Mutating a nanobody against an Acidianus DUF5751 protein

Our target was a DUF5751 domain-containing protein from Acidianus, possibly a single domain of it: MKLLFVIINNLSNKEHLLEIISKFNGYLFPEIVHIPISAFNWSKNCYSLDKITQLLSVRFNRYPVNYVIAISNLDICENVKNTINDKIVLINEKLEDLSNVYNTIKNLS

Our starting nanobody, numbered sequentially like the target, was: QVQLQESGGGLVQAGGSLRLSCAASGSSISGAVVGWYRQAPGKQREFVAISYDGATAYAGSVKGRFTISRDNAKNTVYLQMNSLEPEDTAVYYCNVNSDFDNYWGQGTQVTVSA

Backbone model:
């Protein structure tokens, strides 16, 4: 199993997140991607879940990975903790407890 | 366009130390995800260390022995490698990822003899 980790915007709990990523070292695709908030210049109050997912799907559909694990600090319009759509796993840092992120990723296999 | 140049590799005896440098040009590494990866002969490239906005993380096999750091003023990423073991022998690659752009250096060889 290969995982691509994607960091969206500037995460508030960076050290905890990087430690979680390090626990999946045997599964890491050798790249960790950062996407700045400017990549989402079509939003004014909140960011649509469907549009975030579409951007990730288009950008990473050719990556040889089983899952794209995107961890986002964006203010997502839909109040969801995480979603799974095909190979895109979106984790909402604003709502999801990072102590649960490891288990969420582990249960994908 | 960012260009990366690794240096500081070489031959060292087990238990020894090396410091790798990765000088970036063309753009600032401030705010970027920077990291070190390595590839031993016949193996896949593997994660060694990352640094993002003051936070760091390490592969379990190097934790406590290796330290990633950066000097934003010199636009340079470092990897301090202590207590080197023969299993650390690999080509070490610097990686910088910012704004969807992914940059790799050409690599520097580290060889640890028993």
């Amino acid at each position: 199993m290969k995982l691509l980790f994607v960091i969206i915007n500037n995460l508030s709990n960076k050290e905890h997140l990087l430690e979680i990523i390090s626990k999946f070292n045997g599964y890491l695709f050798p790249e960790i991607v950062h996407i700045p908030i400017s990549a989402f210049n079509w939003s004014k109050n909140c960011y649509s879940l469907d549009k975030i997912t579409q951007l990730l799907s288009v950008r990473f559909n050719r990556y040889p990975v089983n899952y794209v694990i995107a961890i986002s600090n964006l203010d997502i319009c839909e109040n969801v903790k995480n979603t799974i759509n095909d190979k895109i796993v979106l984790i909402n840092e604003k709502l999801e407890d990072l102590s649960n992120v490891y288990n969420t990723i582990k249960n994908l296999s | 366009q960012v260009q990366l140049q690794e240096s500081g590799g070489g031959l060292v005896q087990a238990g020894g130390s090396l410091r790798l440098s990765c000088a970036a040009s063309g753009s600032s590494i401030s705010g970027a995800v920077v990291g070190w990866y390595r590839q031993a002969p016949g193996k896949q490239r593997e994660f060694v260390a990352i640094s993002y906005d003051g936070a760091t993380a390490y592969a379990g096999s190097v934790k406590g022995r290796f330290t990633i750091s950066r000097d934003n003023a010199k636009n340079t990423v470092y990897l301090q490698m202590n207590s080197l073991e023969p299993e650390d022998t690999a080509v070490y690659y610097c990686n910088v990822n910012s704004d969807f752009d992914n940059y790799w250096g050409q690599g520097t060889q580290v060889t640890v003899s028993a």

All the structures and binding outcomes here were computed rather than measured.

We began with Y52R+N97D. The binder's Y52, in CDR2, lay against the target's I7, K14 and H34 and hydrogen-bonded to the backbone of N9. Its N97, in CDR3, touched target V33 and bonded to the H34 backbone. Carrying these mutations, the binder was predicted to attach less firmly than the starting design, our baseline. No reliable pose emerged, and either new charge could have been responsible.

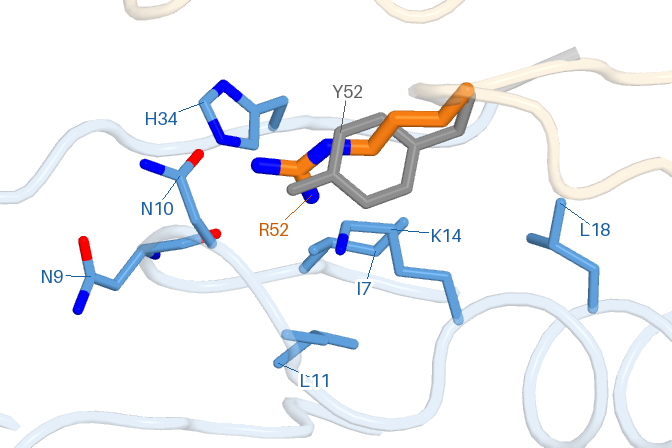
Y52R near target I7, N9, K14 and H34, with the variant laid onto the earlier pose, the old side chain gray, the new one orange and target residues blue. The close-ups each come from a single predicted structure, whose polar contacts are dashed; only those that persist from model to model count as bonds in the text.

Y52T changed only the tyrosine that sat among target I7, K14 and H34. For predicted binding, it was detrimental, and the binder could not be placed with confidence. Threonine keeps a hydroxyl, but is probably too short to fill the ring's space or reach the N9 backbone.

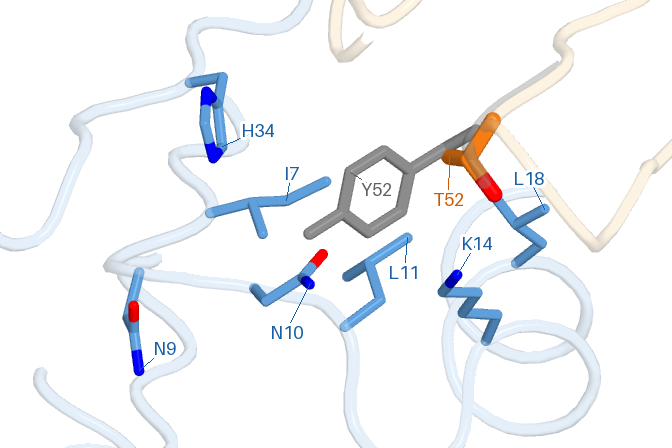
Y52T with target I7, N9, K14 and H34.

Y52L+D99I replaced the same tyrosine along with a CDR3 aspartate that rested on target P36. The computed call was worse than the baseline, with no dependable pose. Leucine offers neither a flat ring nor a hydrogen bond, though the isoleucine may have contributed too.

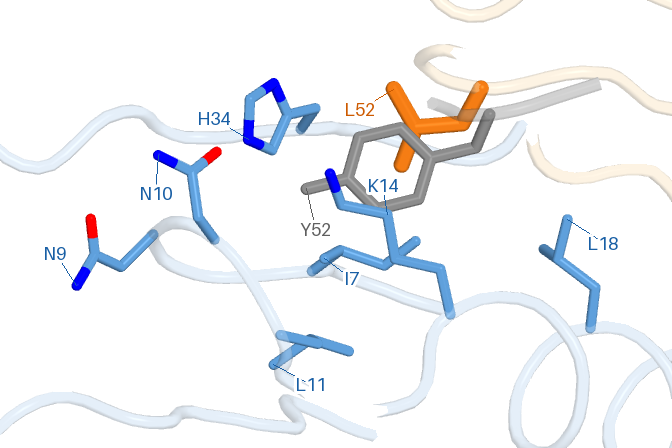
Y52L with target I7, N9, L11 and K14.

Y52N put a small amide in place of the ring that reached target I7 and N9. Following this mutation, the target was expected to be bound worse than by the baseline. The pose was again uncertain, suggesting that hydrogen-bonding groups were not enough without tyrosine's size.

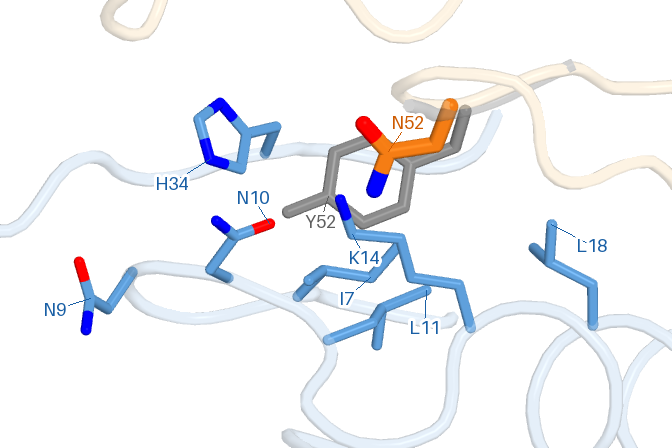
Y52N with target I7, N9, K14 and H34.

D53E+A55L moved along CDR2. The binder's D53 formed a salt bridge with target K14, and its A55 nestled against K14, E15 and L18 on a target helix. When binding was modelled, the result was a loss relative to the baseline, without a convincing pose. Both side chains grew, so crowding against the helix was plausible.

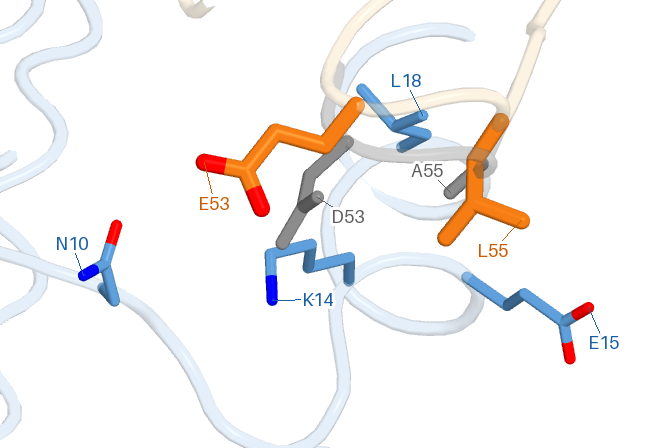
D53E+A55L with target N10, K14, E15 and L18.

D53F+Y58T+N97I replaced the aspartate paired with target K14, a CDR2 tyrosine that grazed S22, and the asparagine bonded to the H34 backbone. With this variant, predicted affinity decreased relative to the baseline. There was no trustworthy pose to help us separate the three effects.

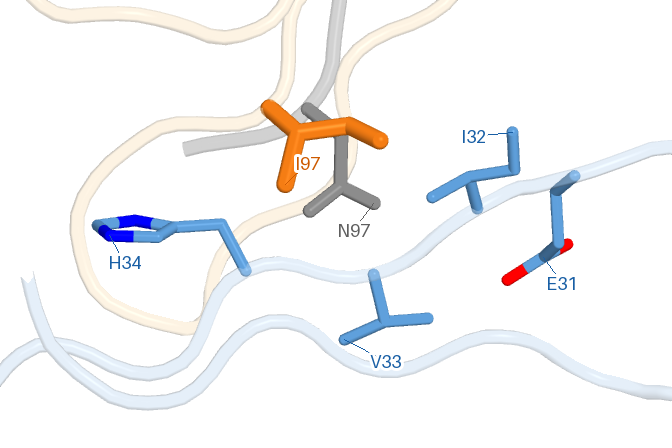
N97I with target E31, I32, V33 and H34.

In V33Y+Y52F+D99F, the mutated residues were the binder's CDR1 valine on target I32, the tyrosine bonded to N9, and the aspartate on P36. Carrying all three, the binder was expected to hold less firmly, and its placement was unresolved. Phenylalanine lacks tyrosine's hydroxyl, but two bulky rings arrived elsewhere, so this did not test the hydroxyl alone.

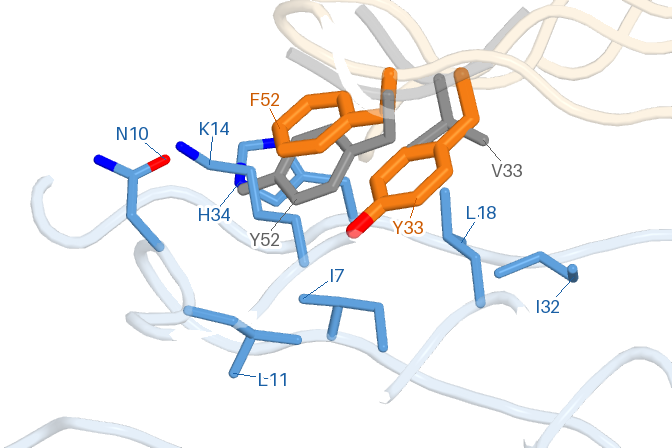
V33Y+Y52F with target I7, K14, I32 and H34.

A55I+F100L changed the alanine against the K14 helix and a CDR3 phenylalanine. The binder's F100 lay on target I35, A39 and R59 and shared a backbone hydrogen bond with H34. For modelled binding, the pair was detrimental and gave no credible pose. Crowding at position 55 would fit both variants that enlarged it, although the loss of the ring could also have mattered.

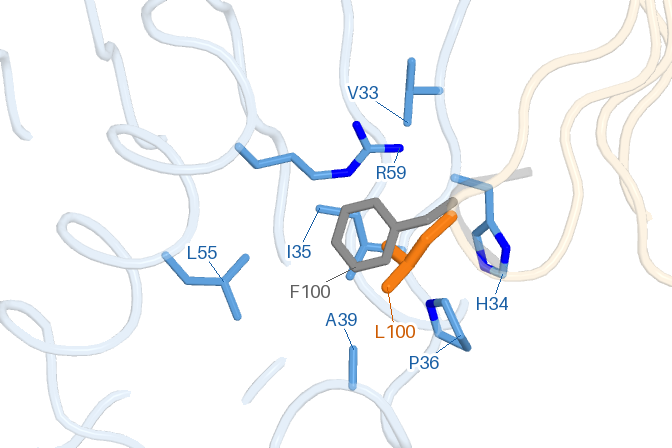
F100L with target H34, I35, A39 and R59.

N97T altered just the asparagine beside target V33 and H34. The predicted call was worse than the baseline, with the pose left in doubt. Threonine branches right next to the backbone, which may be awkward so close to the target's strand.

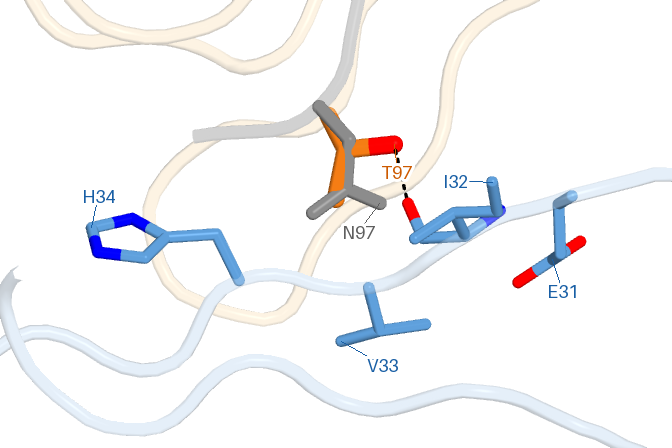
N97T with target E31, I32, V33 and H34.

D53L swapped the salt-bridge partner of target K14 for a hydrophobic residue. Following it, the target was predicted to be bound about as well as by the baseline, which we kept. Leucine still touched K14, while a separate salt bridge, from binder K63 to target E19, disappeared. Lysine has a long hydrocarbon stem, and contact with it may have served about as well as pairing with its charge.

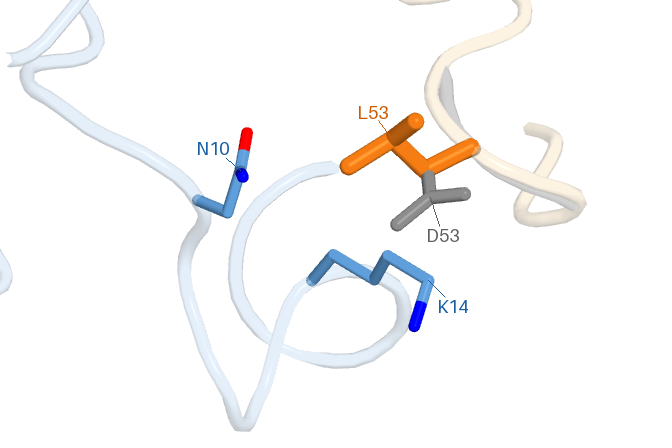
D53L with target N10 and K14.

Y58F+D99A removed the hydroxyl from the ring skimming target S22 and trimmed the aspartate on P36. We examined computed binding and found a gain, so this variant became the baseline. F58 still only brushed S22. A99 kept the P36 contact and added a backbone-to-backbone hydrogen bond with H34, while the binder's N97 gained a bond to target E31. A smaller residue may have let CDR3 settle against the strand, but neither mutation was tested alone.

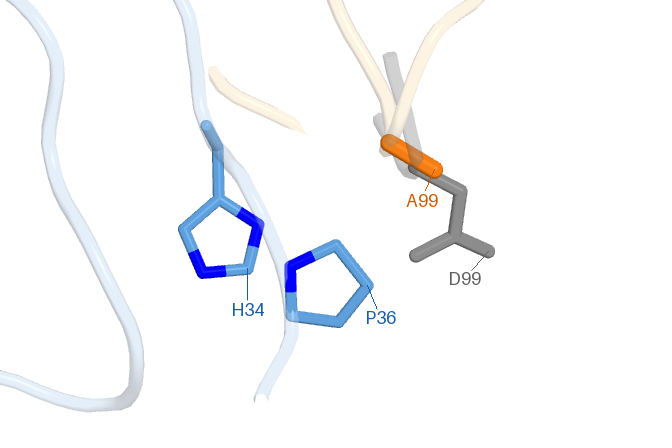
D99A with target H34 and P36.

Y52G+T56V+F58I took away the tyrosine's side chain from beside target I7 and K14, and changed two CDR2 residues in slight contact with L18 and S22, respectively. With this variant, predicted affinity fell far below the new baseline, and no reliable pose was found. Emptying the tyrosine's site seemed the likeliest cause, given the earlier single mutations there.

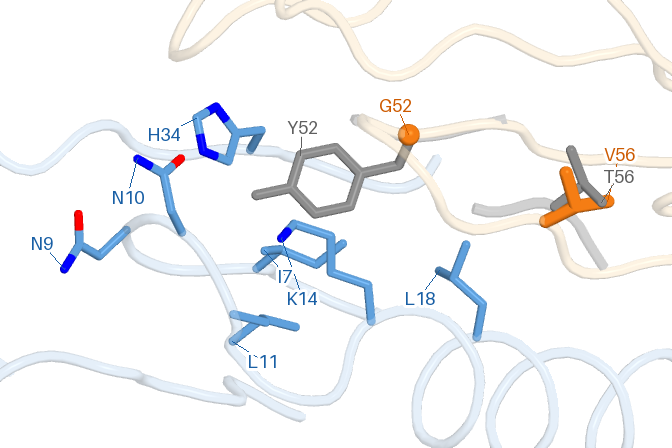
Y52G+T56V, laid onto the earlier pose, with target I7, N9, K14 and L18.

I50V+N97S+N102S shortened three binder side chains. I50, in CDR2, lay on target L18 and I32. N97 touched target I32 and V33 and bonded to E31 and the H34 backbone, and N102, in CDR3, leaned on E31. Carrying this trio, the binder was predicted to attach far more firmly, and it became the baseline.

V50 kept both hydrophobic contacts. Both serines hydrogen-bonded to E31, and S97 paired its backbone with that of H34. The binder's framework Y37 now touched E31 and bonded to the I32 backbone, and Y52 added a bond to the L11 backbone. Meanwhile binder A99 and Y52 lost their H34 interactions, and F47 left target N25. Smaller side chains perhaps allowed a closer fit, with unbranched serine suiting position 97 where threonine had not, but the credit belonged to the three together.

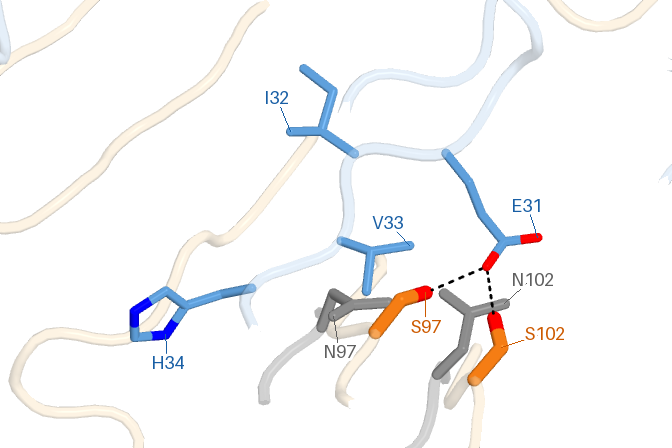
N97S+N102S with target E31, I32, V33 and H34.

G31R+Y52R replaced a CDR1 glycine at the fringe of target H34, and the tyrosine that now lay against I7, L11, K14 and L18 and bonded to the N9 and L11 backbones. For predicted binding, this was severely detrimental, leaving no clear pose. Arginine probably suited that largely hydrophobic site beside a lysine poorly, though G31R might have shared the blame.

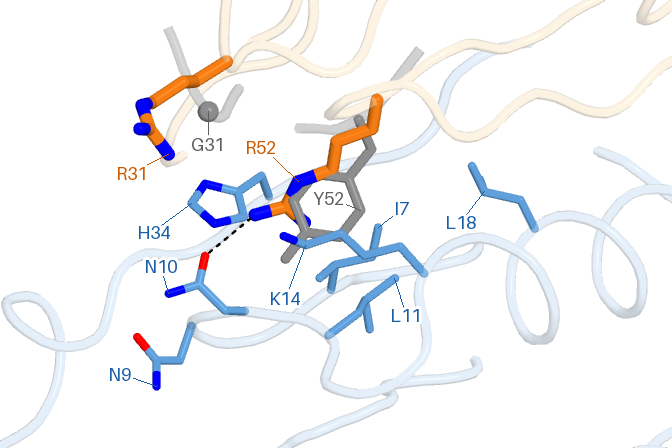
G31R+Y52R with target I7, L11, K14 and H34.

Y52H exchanged that tyrosine, with its bonds to target N9 and L11, for a smaller ring. The computed call was far worse than the baseline. Histidine touched only I7 and H34 and made neither backbone bond. Some earlier contacts returned, including binder A99 with target H34, but binder Y37 lost E31 and I32, and S98 lost R59. A ring alone was apparently insufficient without tyrosine's reach.

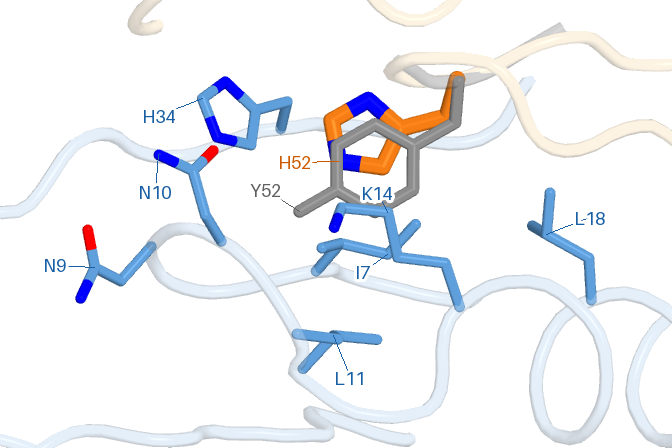
Y52H with target I7, N9, L11 and H34.

S98D changed a CDR3 serine whose backbone hydrogen-bonded to target R59. Following it, the target was expected to be bound better than by the baseline, and we kept the mutation. D98 retained that backbone bond, binder S102 gained a bond to target Y63, and the salt bridge from binder K63 to target E19 was lost. A negative charge near arginine may have helped, but no salt bridge formed between them, so the contacts did not fully explain the gain.

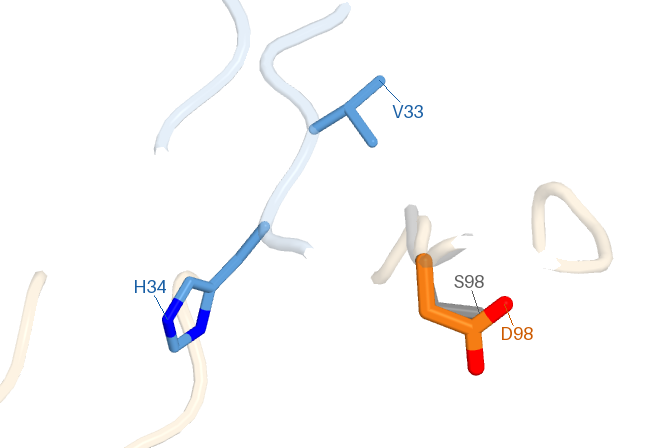
S98D with target V33 and H34.

The best design overall therefore carried I50V+Y58F+N97S+S98D+D99A+N102S. It had a confidently modelled interface and was predicted to bind far better than the start.

Its sequence was: QVQLQESGGGLVQAGGSLRLSCAASGSSISGAVVGWYRQAPGKQREFVAVSYDGATAFAGSVKGRFTISRDNAKNTVYLQMNSLEPEDTAVYYCNVSDAFDSYWGQGTQVTVSA

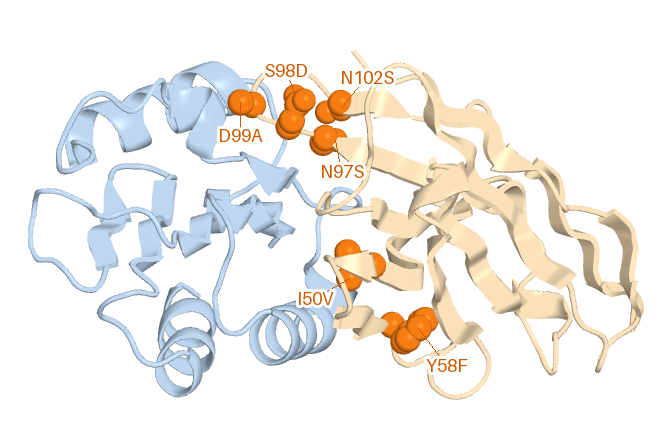
The final complex, with the target pale blue, the binder pale orange and the side chains that differ from the start as orange spheres.

So what did this target want from a binder? The predictions favored tyrosine at position 52, lying among target I7, L11, K14 and L18 and bonding to the backbone of the N9 to L11 loop. Every variant that replaced it fared worse. Around it, they favored modest hydrophobic side chains, with binder V33 and V50 on target I32, and A55 and A57 against the helix. Framework Y37, R45, F47 and W104 covered the target's loop from L28 to I32.

In CDR3, the predictions favored small residues and backbone hydrogen bonds: serines at 97 and 102 for target E31, with S97 also pairing with H34, and aspartate at 98 and alanine at 99, whose backbones joined that of D101 in bonding to R59. The salt bridges to target K14 and E19 appeared dispensable. The predictions argued against replacing Y52 or putting threonine at 97 and, less certainly because those mutations never came alone, against adding bulk at binder positions 33, 55 and 99.